A histidine in a loop, surrounded by largely nonpolar side chains, stood out at this site on the AB hydrolase-1 domain-containing protein of Limnobacter sp. SAORIC-690. All structures and outcomes here were computed, and none was measured.

Target sequence: MLNPAGVKGAEHTAIGRAFADEGKIILAPTNFEEYEKVVNLCFNGKAPPMPGFMRKYFGRMSIKNKALLDRVFMEFVNPDANVSLNEMVEKTTVPLMVVWGDSDQLVHPSGLAVLKQAQPAIVDLMLENTGHCPMVERASLVYKAHLEFMPAS

Starting minibinder, 69 residues: GEEEAAQRFAREQMLRILRAVRRSGAGFSDLDDIDEEEMSNAELAWLLPFLISDELARGNNPAIFARPS

Modelled complex:
């Protein structure tokens, strides 16, 4: 798993605390400048250059989908929505690998320890100076870990 | 080499997330217009925060590495 959400008992990020304390919905941007802040939070400041298609999609999507994005965020911060991953991980019989960036500002990295307690057989990897998108930020490290996790054919 | 293979792997993970969001719902119907084969890794990466927010809300977790054995 790459920075999985839905881990009950994990600490809250600054985004989660801003909502709990102030009612701020950071993950539902109203314009491109706000969206760019969300991207920077996801990539720990290492986002690739902005592609032109995002301006087109952001303009079309922001009007149509703002109510949906607000609902997405409300479900993201809902404690009841986080219960099922802990139980799934505890009860699974398939081998799991969980990779997490130690600088993830969307989903707090303490979730890795919680999942490891629920299922000690998890192969866990915490990446230094890595945000919410380790497959992009540390592609070679994640790929190598994946190869070591998957059996040779 | 290994760097190129790692970039292909990263692309596969991003496309898995995109496809999971497409299967999950009507909220992002404009994503159906995207030609996956013509998108660069940089373009996919900028789309990810948008897709990850929707994926979390729907309870899907496309980032899970599970092997069948």
């Amino acid at each position: 798993m790459l920075n999985p959400a839905g881990v009950k008992g994990a600490e809250h990020t600054a985004i989660g605390r801003a909502f709990a304390d102030e009612g701020k919905i950071i993950l539902a941007p109203t314009n491109f400048e706000e969206y760019e802040k969300v991207v920077n939070l996801c990539f720990n400041g290492k986002a690739p250059p902005m592609p032109g298609f995002m301006r087109k999609y952001f303009g079309r999507m922001s009007i149509k989908n703002k109510a949906l994005l607000d609902r997405v965020f409300m479900e993201f911060v809902n404690p009841d929505a986080n219960v099922s991953l802990n139980e799934m991980v505890e009860k699974t019989t398939v081998p799991l690998m969980v990779v997490w960036g130690d600088s993830d500002q969307l989903v707090h990295p303490s979730g890795l320890a919680v999942l490891k307690q629920a299922q000690p057989a998890i192969v866990d990897l915490m990446l230094e100076n890595t945000g919410h998108c380790p497959m992009v930020e540390r592609a070679s490290l994640v790929y190598k870990a994946h190869l070591e996790f998957m059996p040779a054919s | 080499g290994e760097e190129e293979a790692a970039q292909r792997f990263a692309r596969e993970q991003m496309l898995r997330i995109l496809r999971a969001v497409r299967r999950s719902g009507a909220g992002f119907s404009d994503l159906d217009d995207i030609d996956e084969e013509e998108m660069s890794n940089a373009e996919l990466a900028w789309l990810l925060p948008f897709l990850i927010s929707d994926e979390l809300a729907r309870g899907n977790n496309p980032a899970i590495f599970a092997r069948p054995s």

That histidine was target His132. Below, residues belong to the binder unless marked as the target's.

## Mutant 1

Per the model, Gln7Gly + Leu47Val probably impaired recognition of the target. Gln7, in helix 1, had grazed target Ala139, while Leu47, in helix 3, had rested on target Met54. No reliable pose emerged, so any explanation is tentative, though glycine and valine both favor helices less than the residues they replaced.

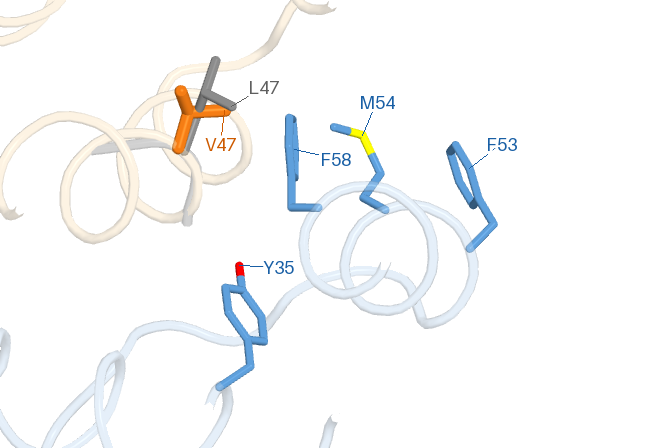
Leu47Val near target Met54 and Phe58, with the old side chain gray, the new one orange and target residues blue. Throughout, dashed lines are the polar contacts of just the one model drawn; some don't hold up in repeat predictions, and the text doesn't count them.

## Mutant 2

Pro49Ser + Ser69Gly likely made a worse interface than the running best. Pro49 had nestled against target Val39, Cys42 and Phe43, whereas terminal Ser69 only brushed target Pro95. The pose was again uncertain, but polar serine plausibly suited that greasy patch poorly.

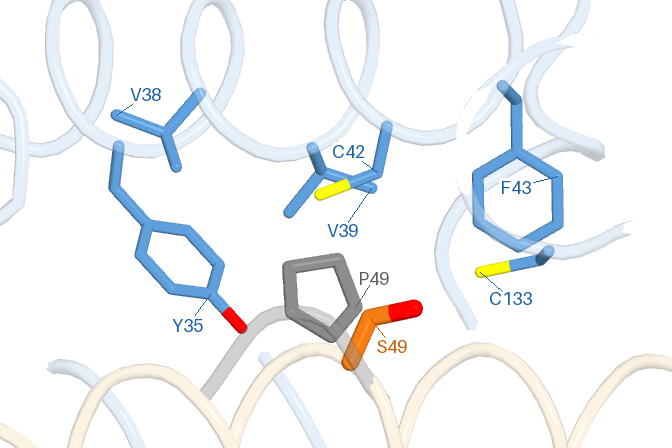
Pro49Ser with target Val39, Cys42 and Phe43.

## Mutant 3

Versus the running best, Asp54Tyr + Ala63Leu was predicted to bind far better, and both edits were carried forward. In helix 3, Asp54 had lacked a steady partner, but tyrosine reached target Val72. Position 63, in the binder's strand, switched its backbone pairing from target Leu2 to target Val99, and the leucine packed against target Pro134. Phe65 also gained target His146. Added nonpolar contact and the relocated strand may both have helped, but neither edit was tested alone.

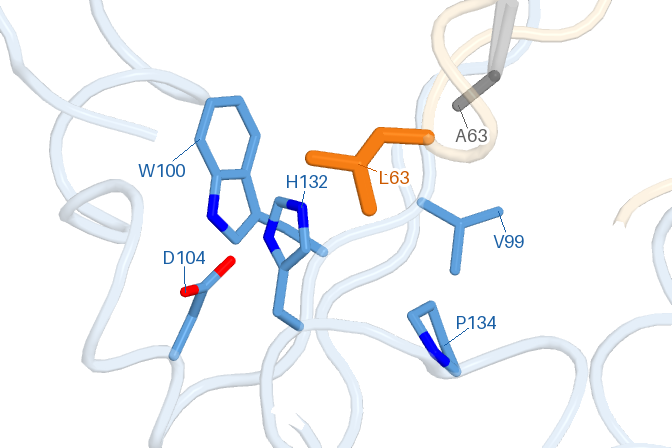
Ala63Leu with target Val99 and Pro134, the old binder laid onto the new pose.

## Mutant 4

Leu56Phe + Ala57Val was likely neutral for binding, and was not kept. In helix 3, position 56 retained target Val107 and added target Leu27, Phe76 and Leu106. Position 57 retained target Phe76 and added target Val72 and Glu75. The extra packing brought no evident benefit.

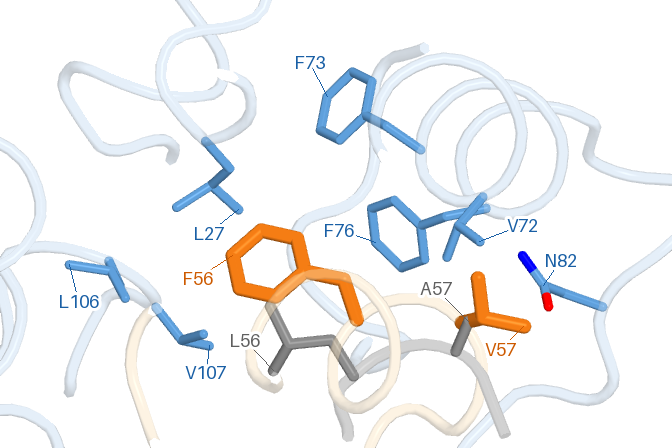
Leu56Phe + Ala57Val with target Leu27, Val72, Phe76 and Val107.

## Mutant 5

The modelled outcome of Glu2Lys + Ala42Phe was a large loss. Position 2, in helix 1, stayed peripheral. Ala42, in helix 3, had skimmed the target's Pro48 loop, and phenylalanine pressed into target Phe43, Pro48, Met50 and Val136. Ala45, Trp46 and Leu47 each lost a contact, suggesting that the ring crowded its helix.

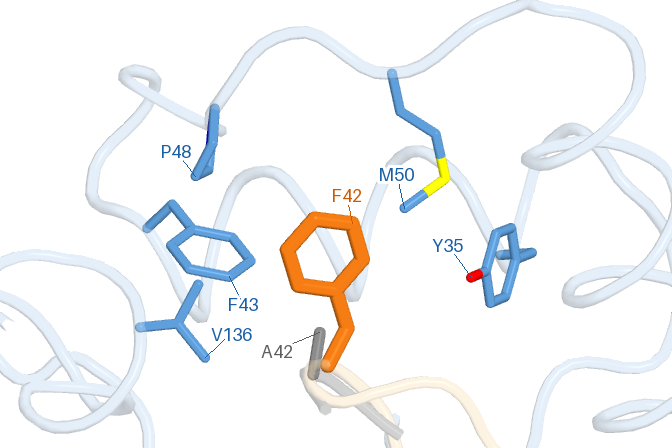
Ala42Phe with target Phe43, Pro48 and Met50, the old binder laid onto the new pose.

## Mutant 6

Per the model, Asn60Asp + Leu63Phe probably left recognition intact, and the running best stood. Loop position 60 had no lasting contact either way. Phe63 preserved leucine's backbone pairing and its contact with target Pro134, while adding packing on target Val99 and His132. A larger hydrophobe seemed acceptable here.

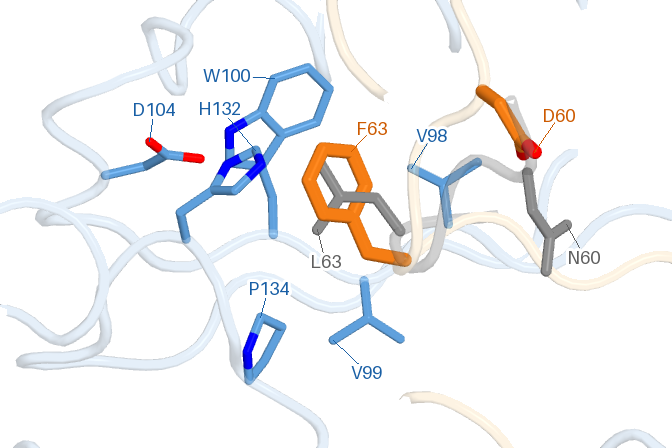
Leu63Phe + Asn60Asp with target Val99, His132 and Pro134.

## Mutant 7

The predicted interface of Ala10Val + Gln13Phe was worse than that of the running best. In helix 1, valine firmed up alanine's faint contacts with target Met135 and Ala139. Phe13 kept target Met135 and added target Leu2. However, Ala6 lost target Ser140 and Met14 lost target Val136, as though the bulk had displaced the helix.

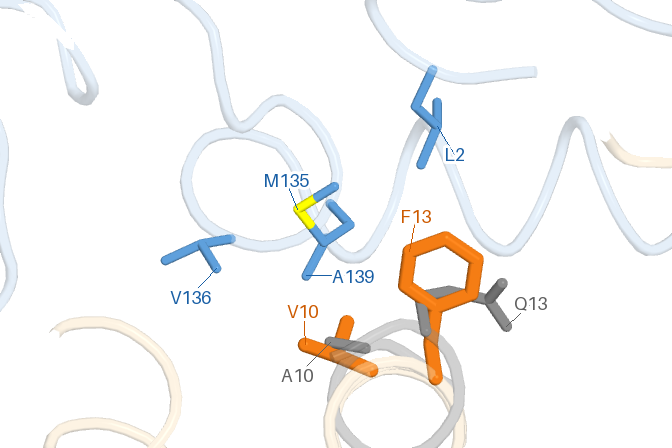
Ala10Val + Gln13Phe with target Leu2, Met135 and Ala139.

## Mutant 8

Versus the running best, Ala10Gln + Arg67Met was expected to bind worse. Gln10 gained hydrogen bonds to the backbone of target Met135 and Val136, but Glu3 lost its bond to target Ser140. In the tail, Met67 still paired with target Pro95, yet gave up arginine's packing on target Met150 and its hydrogen bond to the backbone of target Phe149, which methionine's side chain cannot donate.

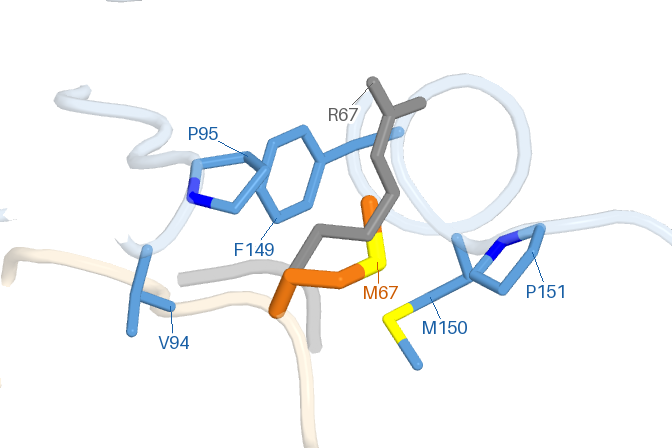
Arg67Met with target Pro95, Phe149 and Met150.

## Mutant 9

Phe50Val + Tyr54Glu was likely very detrimental to binding. Phe50 had spanned target Met61, Ser62, Asn65 and Leu69, whereas valine met only target Tyr35. Glu54 hardly reached target Val72. Stripping two rings from helix 3 presumably left this largely nonpolar surface poorly covered.

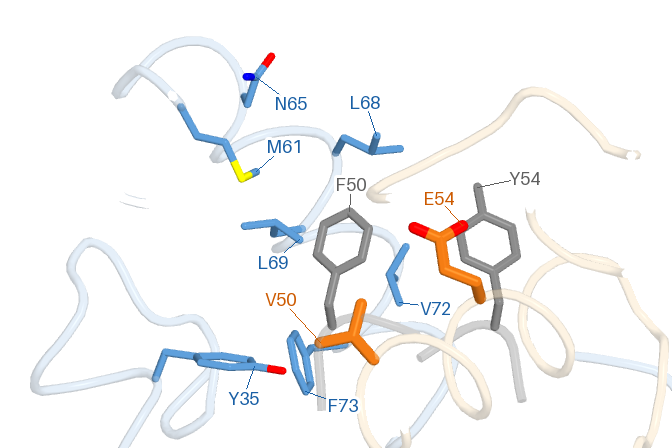
Phe50Val + Tyr54Glu with target Tyr35, Met61, Leu69 and Val72.

## Mutant 10

For Tyr54Trp + Arg67Phe, the computed outcome was a steep loss. Trp54 still lay against target Val72. Phe67 kept arginine's packing partners but dropped the hydrogen bond to target Phe149. That may have contributed, though the contacts hardly explained so large a fall.

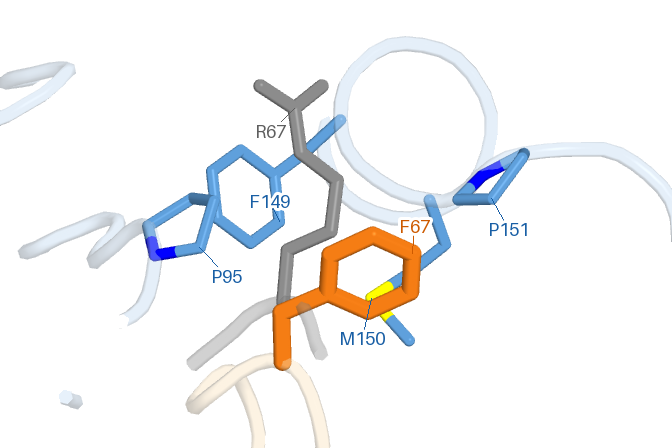
Arg67Phe with target Pro95, Phe149, Met150 and Pro151.

## Mutant 11

Per the model, Ala10Val + Glu55Arg probably weakened recognition. Position 55, in helix 3, had no consistent partner with either charge. Val10 packed on target Met135, Val136 and Ala139, but Gln13 and Met14 lost their hold on that patch. Again, enlarging Ala10 seemed to cost contacts elsewhere in helix 1.

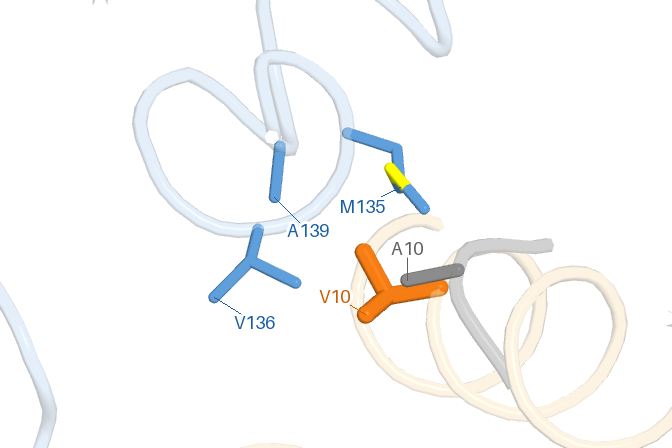
Ala10Val with target Met135, Val136 and Ala139.

## Mutant 12

Leu63Ala + Arg67Lys likely gave a poorer interface than the running best. Ala63 kept the strand pairing but lost target Pro134, and Phe65 lost target His146. Lys67 preserved the hydrogen bond to target Phe149 while losing target Pro151. Backbone bonds apparently needed side-chain packing to support them.

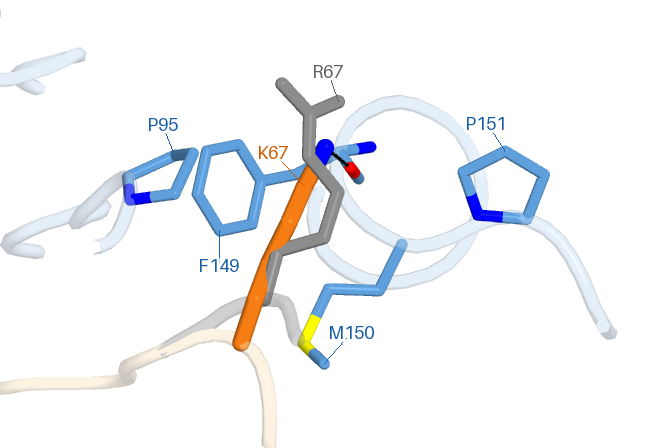
Arg67Lys with target Phe149, Met150 and Pro151.

## Mutant 13

Versus the running best, Trp46His + Asn61Ser was predicted to bind better, and both edits were kept. His46 gave up tryptophan's contacts with target Tyr35, Val39 and Ala47. It retained target Met50, Arg55 and Phe58, plus the hydrogen bond to the backbone of target Pro48. Loop residue Asn61 had grazed target Leu85, whereas serine settled on target Val107. Pro62 gained target Trp100, and Phe28 replaced Tyr54 against target Val72. The smaller residues may have let the binder seat differently, but their contributions could not be separated.

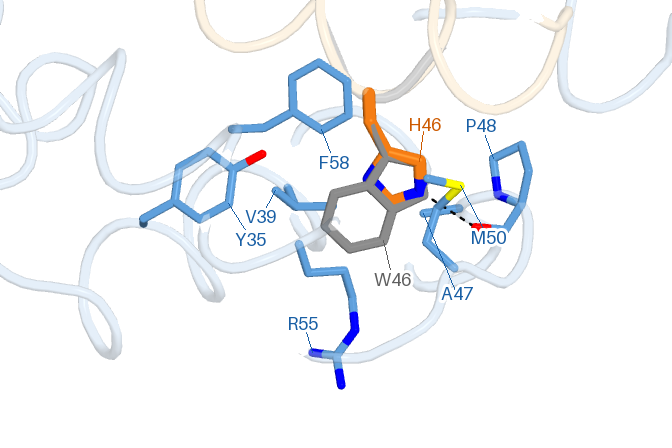
Trp46His with target Tyr35, Pro48, Met50 and Phe58.

## Mutant 14

Ala45Phe + Phe65Trp was likely highly detrimental relative to the new running best. Phe45 kept target Val136 but lost alanine's contacts with target Phe43 and Pro48. Trp65 stayed paired with target Met97 but lost target Val99, while Leu63 lost its packing on target Val99 and Pro134. Either space may have been too tight.

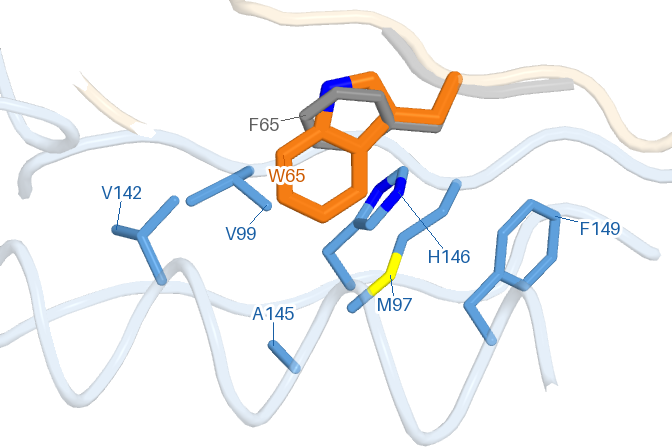
Phe65Trp with target Met97, Val99, His146 and Phe149.

## Mutant 15

The predicted outcome of Asp30Phe + Ile64Leu was a loss. In helix 2, Phe30 retained target Met61 but forfeited aspartate's salt bridge to target Lys64 and hydrogen bond to target Asn65. Leu64 kept target Val98 and traded target Leu85 for Leu96. The missing polar bonds could explain this, although leucine also favors strands less than isoleucine does.

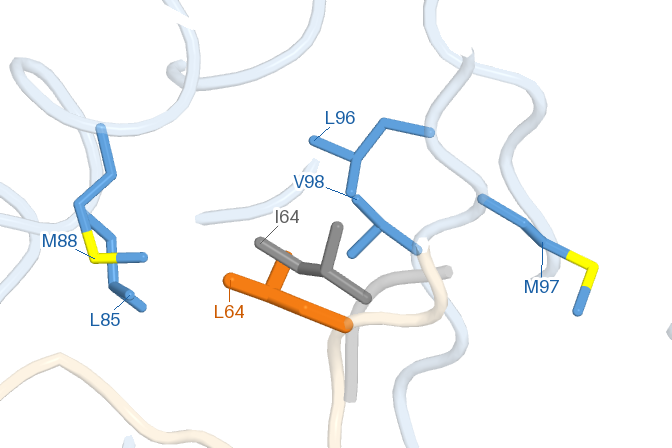
Ile64Leu with target Leu85, Leu96 and Val98.

## Mutant 16

Per the model, Leu47Tyr + Leu63Arg probably impaired recognition. Tyr47 met target Phe58 and Met61, just as leucine had. Arg63 hydrogen-bonded to the backbone of target His132, but lost the pairing with target Val99 and the packing on target Pro134. A charged side chain seemed ill suited to that nonpolar spot.

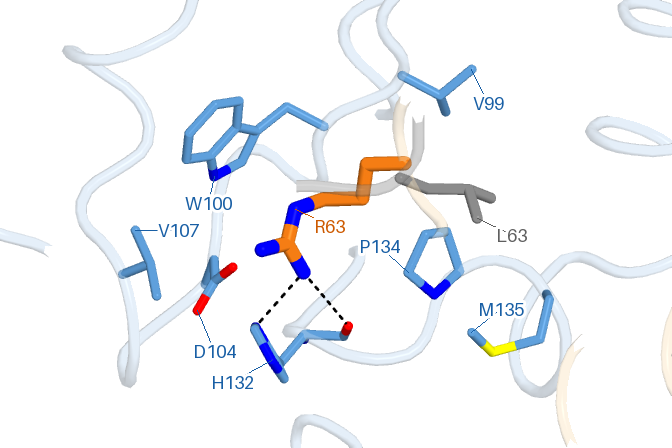
Leu63Arg with target Val99, His132 and Pro134.

## Mutant 17

Ala5Glu + Leu56Phe likely formed a worse interface than the running best. Glu5, in helix 1, stayed on target Tyr143 and added a hydrogen bond to it. Phe56 spread beyond target Phe76 to target Leu27, Leu106, Val107 and His132. Meanwhile Pro62 lost target Trp100 and Phe65 lost target Phe149, so the local gains may have come at the strand's expense.

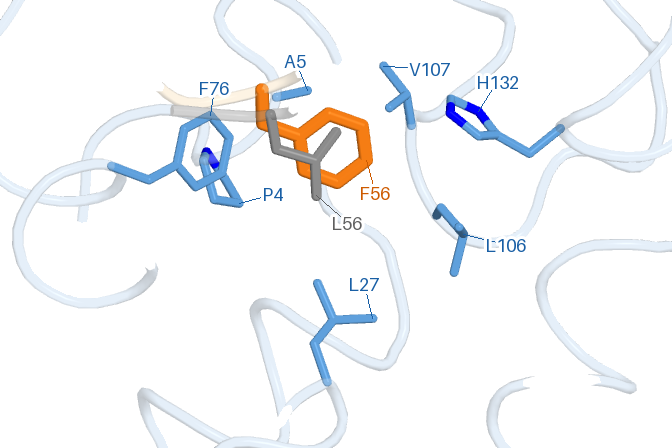
Leu56Phe with target Leu27, Phe76, Leu106 and His132.

## Mutant 18

Versus the running best, Phe9Tyr + Gly27Arg was expected to bind worse. In helix 1, Tyr9 kept target Tyr143 and His146, hydrogen-bonded to the latter and added target Val142. Arg27 made only glancing contacts, while Phe28, Asp30 and Phe50 each lost one. Replacing a flexible glycine may have disturbed that loop.

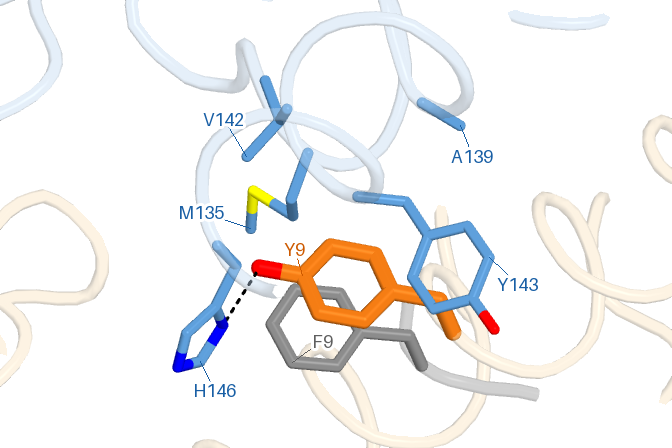
Phe9Tyr with target Val142, Tyr143 and His146.

## The overall best

Mutant 13, carrying Trp46His + Asp54Tyr + Asn61Ser + Ala63Leu, was predicted to bind far better than the start, with a confidently modelled interface.

Final sequence: GEEEAAQRFAREQMLRILRAVRRSGAGFSDLDDIDEEEMSNAELAHLLPFLISYELARGNSPLIFARPS

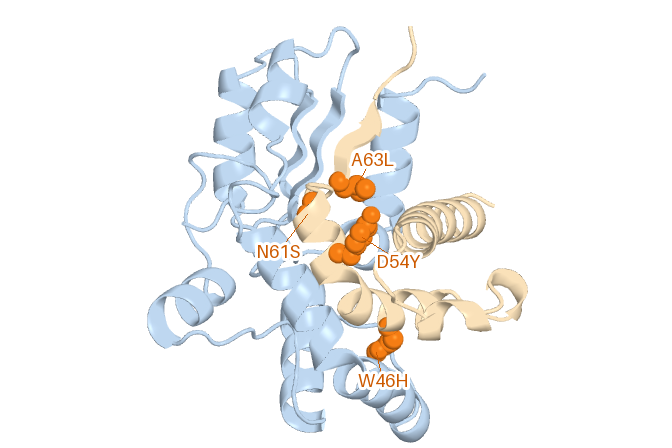
The final complex, with the target pale blue, the binder pale orange and side chains that differ from the start as orange spheres.

## What the target wanted

The predictions favored a strand paired with target Met97 and Val99, with leucine or phenylalanine at 63 and phenylalanine at 65. Arg67 followed it, combining a long aliphatic stem with a hydrogen-bond donor. On helix 3, they favored Pro49 and Phe50 against largely nonpolar patches, and histidine at 46 together with serine in the loop at 61. Tyr54 came with the largest gain, though its own contact did not persist. Asp30 complemented target Lys64 and Asn65, and Phe9 rested on target Tyr143 and His146.

Since edits came in pairs, the cautions are inferences. The predictions argued against enlarging Ala10, Ala42 or Ala45, shrinking Phe50, placing alanine or arginine at 63, and replacing Asp30 or Arg67. Above all, they gave no reward for extra local contacts that cost the binder its fit elsewhere.